Mutating a minibinder against a Pseudomonas SMI1/KNR4 family protein

Target, the SMI1/KNR4 family protein: MTPEQFLAKVAFVKQRQPAWFMAQDPDCATLQAVHEAEQSLGVKLPAPYVLFATRLNAGYFAFINLFSVAPDSDWNIVARNAEFDLPDDIVAFSDDGTGGYHAFRIDNGCCLEQVVYHDTDTGETLDTGQGFFDFVIEHAFQPEYFGLQLP

Starting binder: RRRRYRRRLAAGGSVRERRLIKMLDILEEFRDVLEEALASGSMSAAKIEERMEVVDRLMDRVEEDLAQ

Here is the predicted structure of the unmutated complex.
């Protein structure tokens, strides 16, 4: 989906379910924070994630936990990736609280926007078949579970 | 108070069950945020009550769905 379609779906849900956004980081990140995170990670982050990080608030984003590039975030993406024992070819942007991580695969110093799932118990990495925006809408807002008709 | 749902507890569990468990974990974080706001006075009591009702109702629904 396009950036405009993604932001419209987020605004639609925020208007109807403001309580789902009460545990976010207080501010969105700056573009400078994105560049500093990329330098620390040694990779270029995907454009959809950068749009999310600079236009929306990370942290608990409805029903998923999304990492932030902000250095003061409890969910800072650099710190969390340094903390986890993850393969060298992925960058985690969300954890599921069970030892599983949603991540971007690295190709030639650039993160791909397609979301993979890494299970630290089995060591397996599985392709979800979704790009970042589609992943966020499905997992954060659970449209099937809540019967949501997103614009 | 953090509720932990280990992957092994849901080892035979479906994608549906794993998503419901994740929603409960996050609803518990929402409740913790509201309890902290109450203790610190950082949010009005009326807003806390409204949001706590939403959280508690959703937790009840998700727990009921997990039990099926």
């Amino acid at each position: 989906m396009t950036p405009e379609q993604f932001l419209a779906k987020v605004a639609f849900v925020k208007q109807r379910q403001p309580a789902w956004f009460m545990a976010q980081d207080p501010d969105c990140a700056t573009l400078q924070a994105v560049h500093e995170a990329e330098q620390s990670l040694g990779v270029k982050l995907p454009a959809p994630y950068v749009l999310f990080a600079t236009r929306l608030n990370a942290g608990y984003f409805a029903f998923i936990n999304l990492f932030s590039v902000a250095p003061d975030s409890d969910w800072n993406i650099v710190a969390r990736n340094a903390e986890f024992d993850l393969p060298d070819d992925i960058v985690a942007f969300s954890d599921d609280g069970t030892g599983g991580y949603h991540a971007f695969r690295i190709d030639n110093g650039c993160c791909l926007e397609q979301v993979v799932y890494h299970d630290t118990d089995t060591g397996e990495t599985l392709d979800t078949g979704q790009g970042f925006f589609d992943f966020v809408i499905e997992h954060a807002f659970q449209p099937e579970y809540f019967g949501l008709q997103l614009p | 108070r953090r509720r932990r749902y280990r992957r092994r507890l849901a080892a035979g569990g479906s994608v549906r069950e794993r998503r419901l468990i994740k929603m409960l974990d996050i609803l518990e974080e929402f409740r913790d945020v509201l309890e902290e706001a109450l203790a610190s006075g950082s949010m009005s009591a009326a807003k806390i009550e409204e949001r706590m009702e939403v959280v508690d109702r959703l937790m009840d629904r998700v727990e009921e769905d997990l039990a099926q």

Every structure and binding outcome here comes from prediction, and none has been measured.

1. The starting binder is the first reference. R61Y replaces an arginine in its second helix that lies against the target's Y145 and hydrogen bonds to that residue's backbone. The design ranks worse. Tyrosine still touches Y145, but the hydrogen bond disappears and binder R51 leaves target M22. The stiff ring may fit here less easily than a flexible chain.

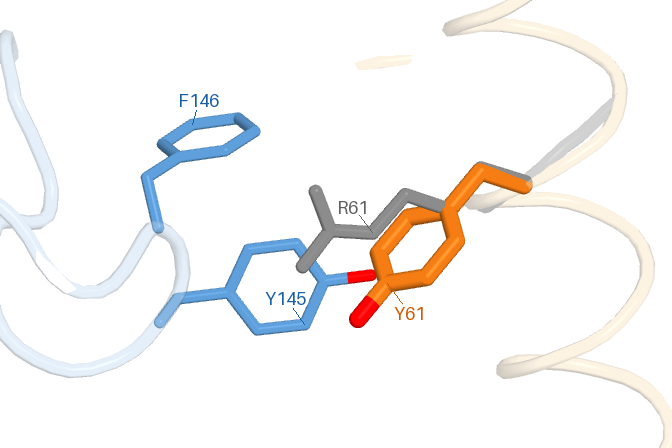
R61Y beside target Y145 and F146, with the old side chain in gray, the new one in orange and target residues in blue. Only one of the repeated predictions is pictured each time, with dashes for its possible hydrogen bonds; only those that persist from model to model count as bonds in the text.

2. R19G, E29V, R51I and R61N come together. In the binder's first helix, R19 forms a salt bridge with target E138 and a hydrogen bond with H139, and E29 rests on target Y60. In the second, R51 meets target M22 and R61 holds Y145. The ranking hardly moves. G19 has no lasting contact, V29 stays on Y60, and I51 and N61 only graze the target. New bonds from binder R18 to target Y117 and D119 may offset the losses.

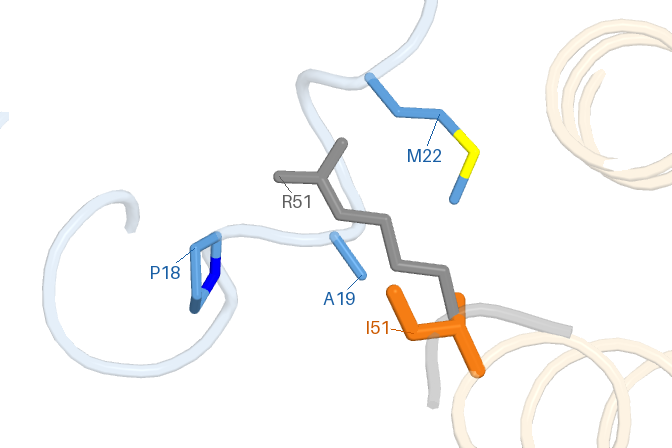
R51I near target P18, A19 and M22.

3. R19T, L20Q, E29W and L58M alter the binder's contacts with target E138 and H139, Y145, Y60 and F146, respectively. This design is predicted to bind far more weakly, and it cannot be placed reliably on the target. Putting polar glutamine against an aromatic ring could contribute, but the mutations cannot be separated.

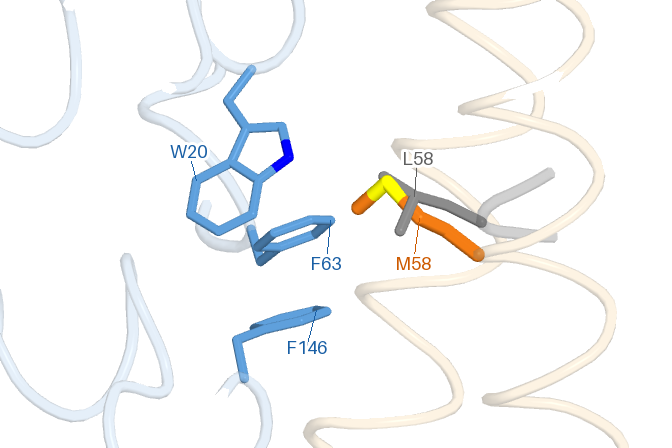
L58M with target W20, F63 and F146.

4. F30V shrinks a first-helix side chain that lies among the target's W20, M22 and A23. Predicted binding is about the same. Valine keeps only M22, while binder V33 and M43 gain contact with that methionine and binder I26 reaches target A62. Neighbours appear to make up for the missing ring.

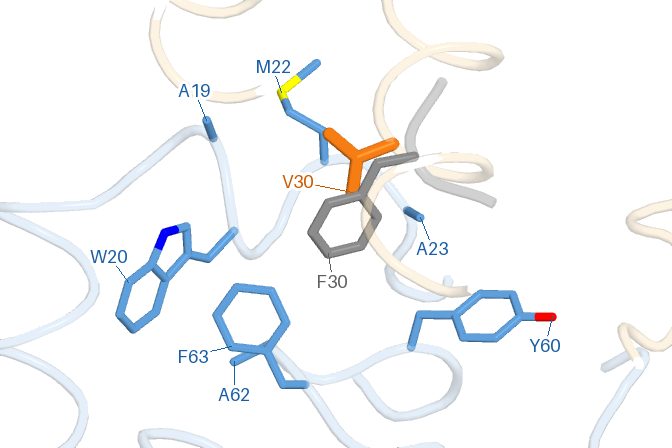
F30V among target residues including W20, M22 and A23.

5. L27I and V33Y change binder residues touching target F63 and A23, while R61A and D65E change a pair that hydrogen bond to target Y145. The design ranks far worse, with no dependable binding position. Tyrosine may crowd the space by A23, or the hold on Y145 may loosen, though neither is tested alone.

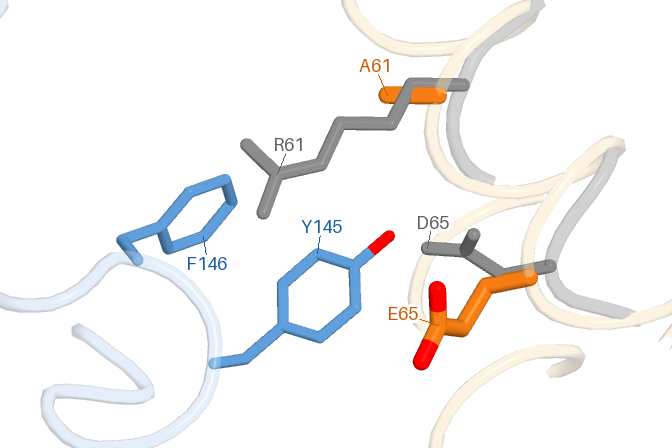
R61A and D65E by target Y145 and F146, with the variant overlaid on the earlier design's pose.

6. I26A trims a first-helix isoleucine that nestles against the target's Y60, F63 and I64. This single mutation is expected to hurt greatly, and the binder's placement becomes uncertain. A methyl group probably cannot fill this hydrophobic site, which suggests that position 26 is an anchor.

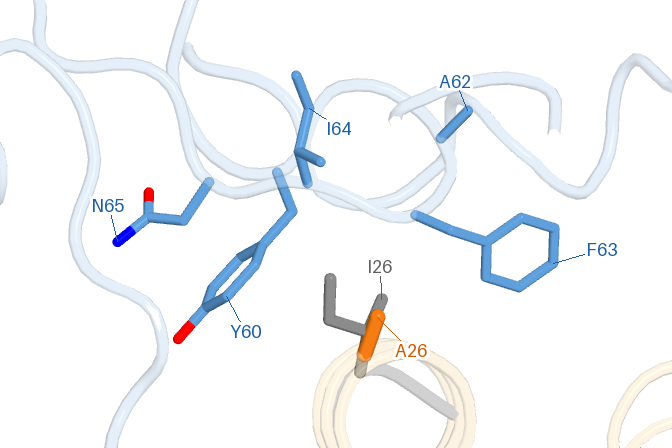
I26A near target Y60, F63 and I64, with the variant superimposed on the earlier pose.

7. R7T changes a binder loop residue that only brushes the target's T98, G99 and D121. The design ranks level with the reference. Threonine just grazes target G97, so one marginal contact replaces another, likely with little at stake.

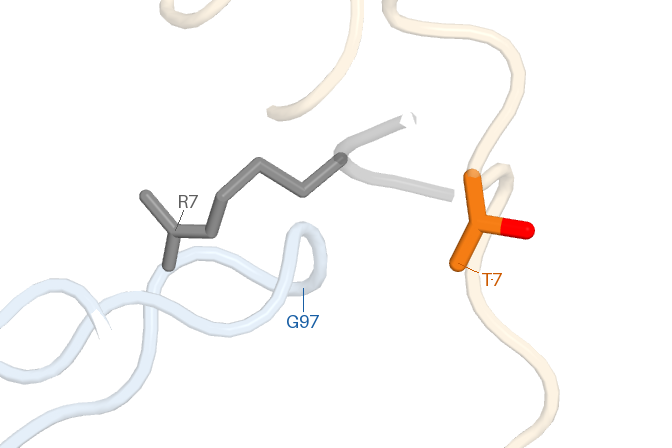
R7T near target G97, with the old binder overlaid on the new pose.

8. E29D shortens the acidic side chain lying on the target's Y60. Predicted binding is essentially unchanged. Aspartate keeps the contact and adds a hydrogen bond to Y60, while binder R18 bonds to target Y117. An added hydrogen bond need not bring a gain, perhaps because the groups involved must give up bonds to water.

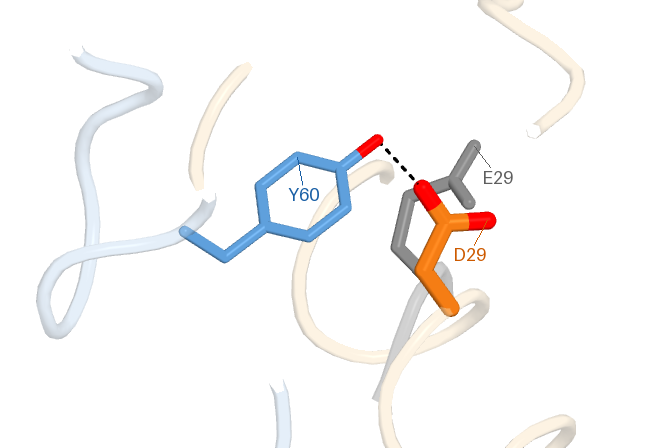
E29D beside target Y60.

9. R19L, M23R, L58E and R61M are made together. Binder M23 sits against target F63, Y145 and F146, L58 also touches F146, and the arginines bond to E138, H139 and Y145. The design ranks far lower, and no trustworthy complex emerges. Placing charges at 23 and 58, against an aromatic surface, is a plausible cause, since burying a charge is costly.

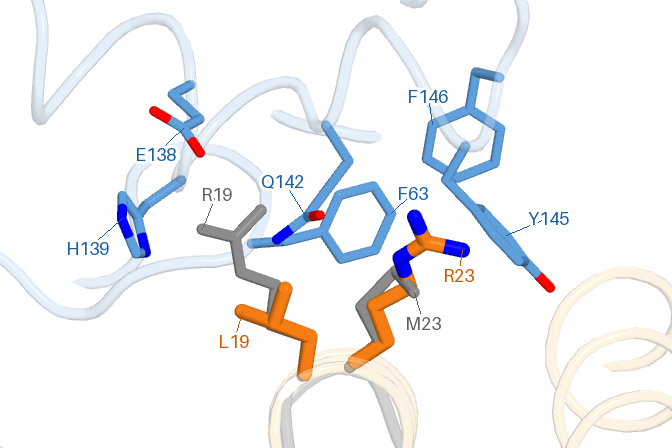
M23R and R19L near target F63, E138, H139, Y145 and F146, with the variant set on the earlier pose.

10. I26M puts an unbranched side chain in place of the isoleucine that touches target Y60, F63 and I64. The binder is predicted to bind much more weakly. Methionine reaches Y60 and F63 but misses I64, and binder F30 trades target M22 for F63. Taken with I26A, this suggests that the site needs a particular shape as well as bulk.

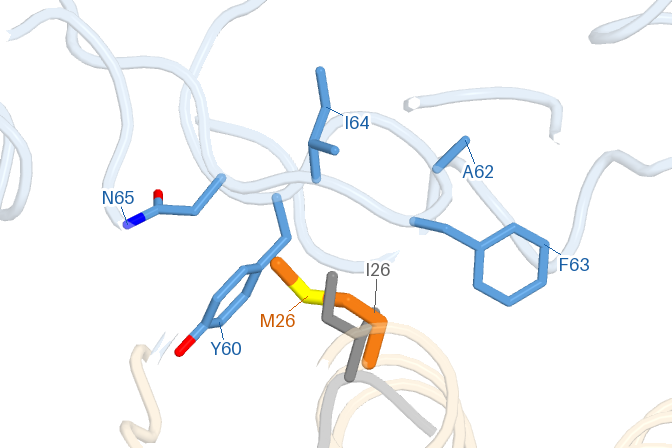
I26M with target Y60, A62, F63, I64 and N65.

11. E29I replaces the glutamate on target Y60 with a branched hydrocarbon. The design ranks better and becomes the reference. Isoleucine keeps the Y60 contact, and binder R61 gains a further hydrogen bond to target Y145. Binder R18 also bonds to target Y117, but it does so in designs that bring no gain. Isoleucine probably covers the tyrosine ring better than either acid, and the smaller valine of design 2 is hard to judge among its accompanying mutations.

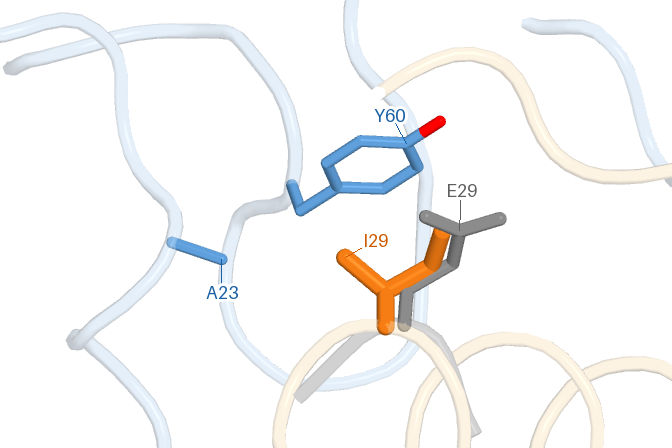
E29I near target A23 and Y60.

12. R4A, R19H, L27F and R61W are added to the new reference. Binder R4 has no stable partner, R19 bonds to target E138 and H139, L27 touches F63, and R61 bonds to Y145. The result ranks far worse, and the binder shifts on the target. H19 only skims Q142, F27 remains on F63, and W61 rests on F146 instead of Y145. The larger rings may displace the helices, though no single mutation can be blamed.

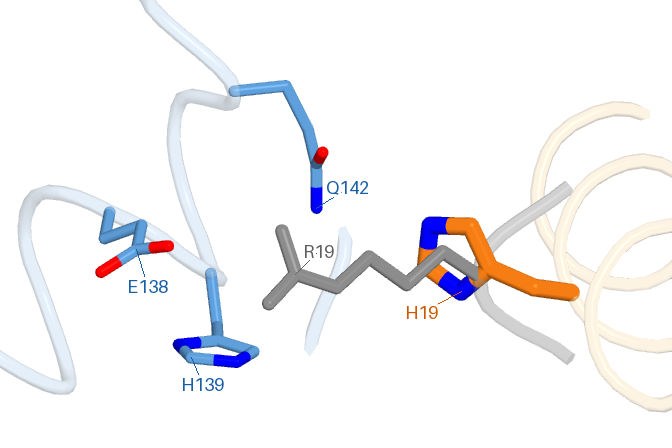
R19H with target E138, H139 and Q142.

13. R3I, R19Y, L34E and V55T come next. Binder R3 touches target W75, close to the like-charged R80, and R19 bonds to E138 and H139. Binder L34 rests on target M22, which V55 just reaches. The combination is expected to hurt severely. I3 loses steady contact, Y19 moves to Q142, and E34 and T55 only brush the target. Binder F30 also leaves M22, so a poorer hydrophobic cover for this methionine may be part of the cost.

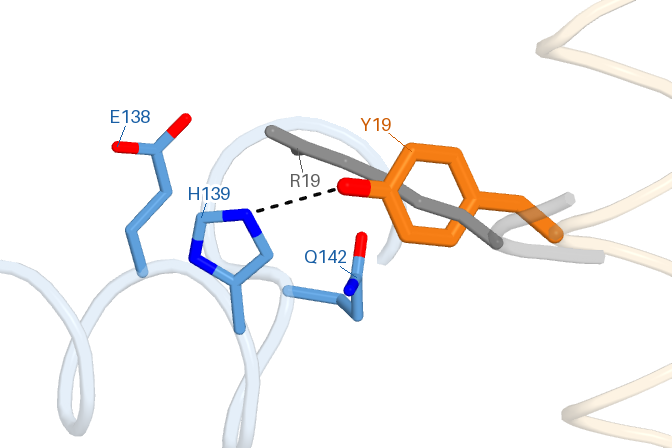
R19Y beside target E138, H139 and Q142.

14. I26H, F30I, V33A and R61M act on both helices. Binder I26 occupies the site at target Y60, F63 and I64; F30 touches W20, M22, A23 and A62; V33 touches M22 and A23; and R61 bonds to Y145. The design is predicted to bind more tightly, and all four mutations are carried into the reference. H26 keeps the isoleucine's contacts and adds a hydrogen bond to the backbone of target A62. I30 retains W20, A33 retains M22 and A23, and M61 spans Y145 and F146. In the binder's loop, Y5 gains target Y60 and N65, and the backbone of R3 bonds to Y60. Histidine may supply both filling and a polar link, but the credit belongs to the set.

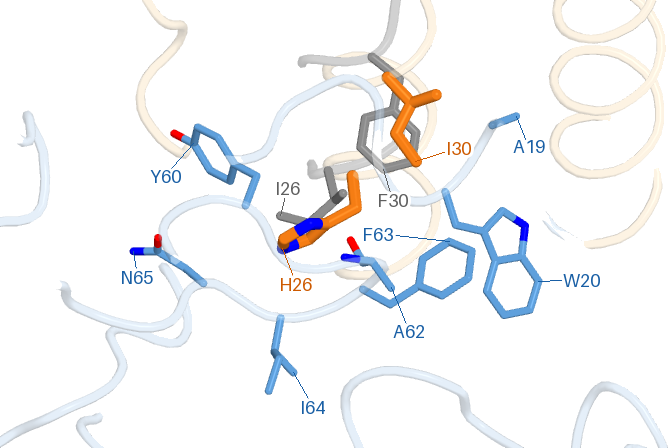
I26H and F30I among target residues including W20, Y60, A62, F63 and I64.

15. R2E, R4Q and Y5P alter the binder's loop, and H26I restores the isoleucine. Binder R2 touches target D74, R4 lies near R80, and Y5 contacts Y60, N65 and D95 to G97, while H26 bonds to A62. The design ranks about the same, so the reference stands. E2 has no steady partner, Q4 skims Y60 and D74, and P5 moves to W75. I26 fills its site without the hydrogen bond, and binder K22 gains target D95 and D96. Neither Y5 nor H26 seems indispensable, although gains and losses could be cancelling.

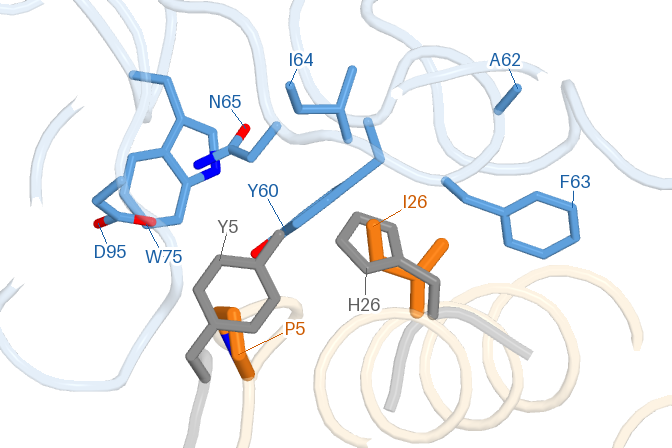
H26I and Y5P with target residues including Y60, A62, N65 and W75.

16. R4E, R7K, R19K and L34N are combined. Binder R4 sits near target R80, R7 grazes G97 and G99, R19 now bonds to E138 and Q142, and L34 touches M22. Predicted binding is far weaker. E4 and K7 find no lasting partners, and K19 keeps Q142 but lacks the salt bridge. N34 still touches M22, while binder R3 and Y5 let go of target Y60. A polar residue on the methionine and a looser loop may both contribute.

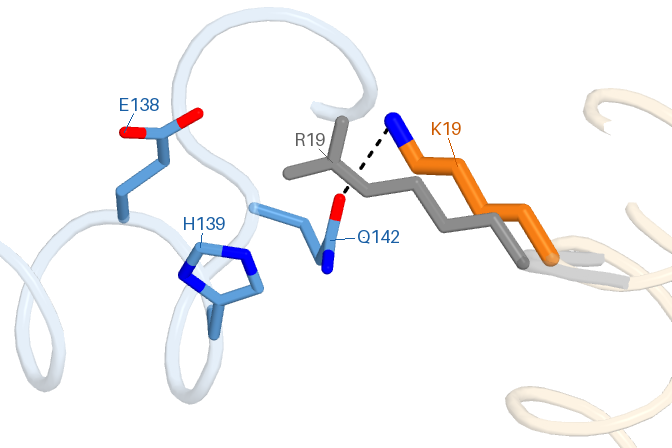
R19K near target E138, H139 and Q142.

17. R19Y, I30R, L58V and D65A replace the binder's partners for target E138 and Q142, for W20, for W20 and F146, and for Y145, respectively. The design ranks far lower and sits on the target in a different way. Y19 bonds to H139, R30 forms a salt bridge with D74, V58 lies on Y60, and A65 meets F63 and F146. A charge at 30 may be unwelcome beside W20, but these contacts describe another arrangement and cannot identify the cause.

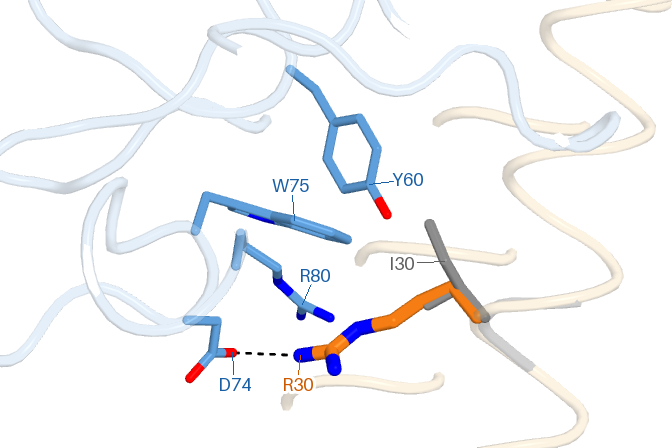
I30R with target Y60, D74, W75 and R80, with the old binder superimposed on the new pose.

18. R2E, R51L, V62Q and D65E are tried together. Binder R2 touches target D74, and R51 lies along P18, A19 and M22. Binder V62 and D65 both rest on target Y145, with D65 also hydrogen bonded to it. The design ranks lower. E2 loses its partner and L51 keeps only A19. Q62 and E65 hydrogen bond to Y145 but no longer lie against it, binder L20 leaves it too, and R19 loses its salt bridge. Polar bonds may be a poor substitute for covering this ring.

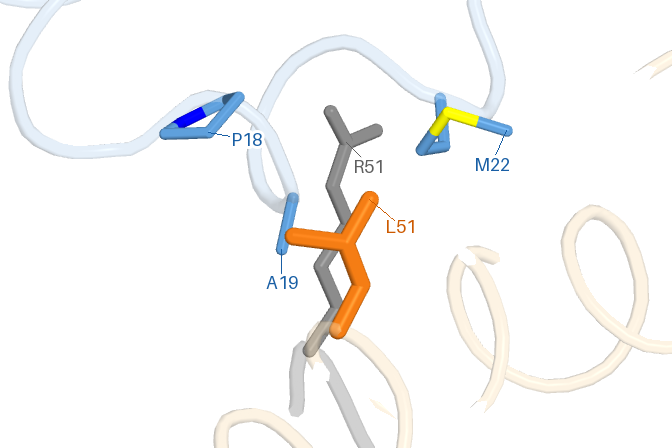
R51L beside target P18, A19 and M22.

19. Y5Q changes the loop tyrosine that touches target Y60, N65 and D95 to G97. With it, L20I, I29L and A37V alter binder residues that meet Y145, meet Y60 and graze M22, respectively. The design is predicted to bind far more weakly, and its position on the target is unresolved. Since proline is tolerated at 5 in design 15, the small changes of shape in the helix may matter, but the cause remains open.

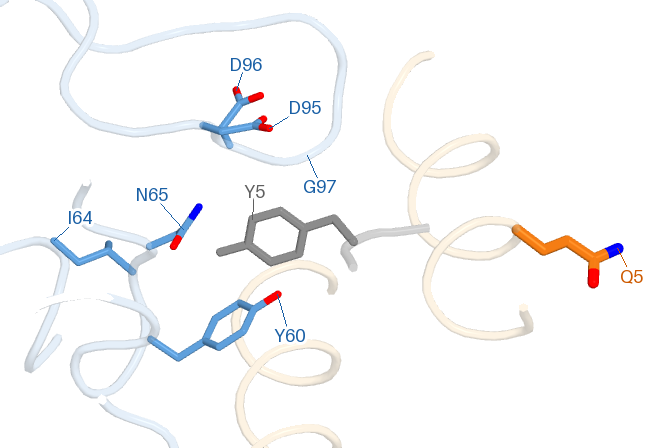
Y5Q near target Y60, N65, D95, D96 and G97, with the variant placed on the earlier pose.

The best design overall is design 14, which carries I26H, E29I, F30I, V33A and R61M. It ranks far better than the starting binder, and its interface is predicted with confidence.

Final binder: RRRRYRRRLAAGGSVRERRLIKMLDHLEIIRDALEEALASGSMSAAKIEERMEVVDRLMDMVEEDLAQ

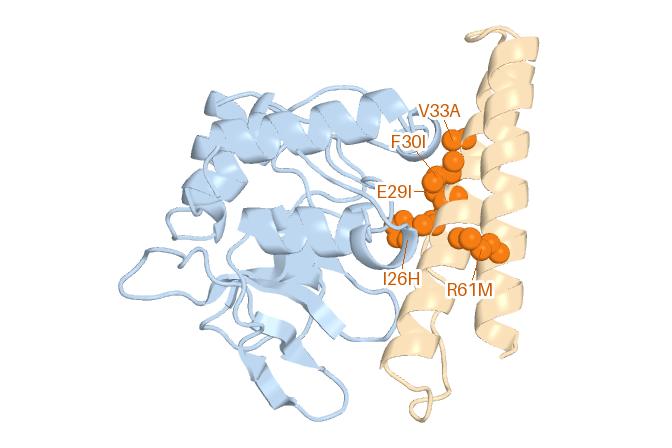
The whole final complex, with the target in pale blue, the binder in pale orange and side chains that differ from the start as orange spheres.

The predictions favor a binder that covers the target's aromatic and hydrophobic surface with closely fitted side chains. The clearest demand is at binder position 26, against target Y60, F63 and I64. Isoleucine serves there, as does histidine in the final combination, while alanine and methionine each rank far worse. At 29, isoleucine on Y60 is favored over either acid, and this is the only gain traced to one mutation.

Around target F63, Y145 and F146, the favored binder keeps nonpolar L20, M23, L27, L58 and V62, with D65 hydrogen bonding to Y145. Position 61 accommodates flexible arginine or methionine, whereas tyrosine is expected to hurt. Along target W20, M22 and A23, modest nonpolar residues suffice at 30 and 33, supported by L34 and the long side chain of R51. Binder R19 supplies a salt bridge to target E138, although one design loses it with no net cost, and the loop near the binder's start tolerates several changes.

The predictions argue against charged or polar replacements at 20, 23, 30, 34, 58 and 62, and against large rings at 27 and 33. Those warnings are tentative, because each comes from designs with several mutations.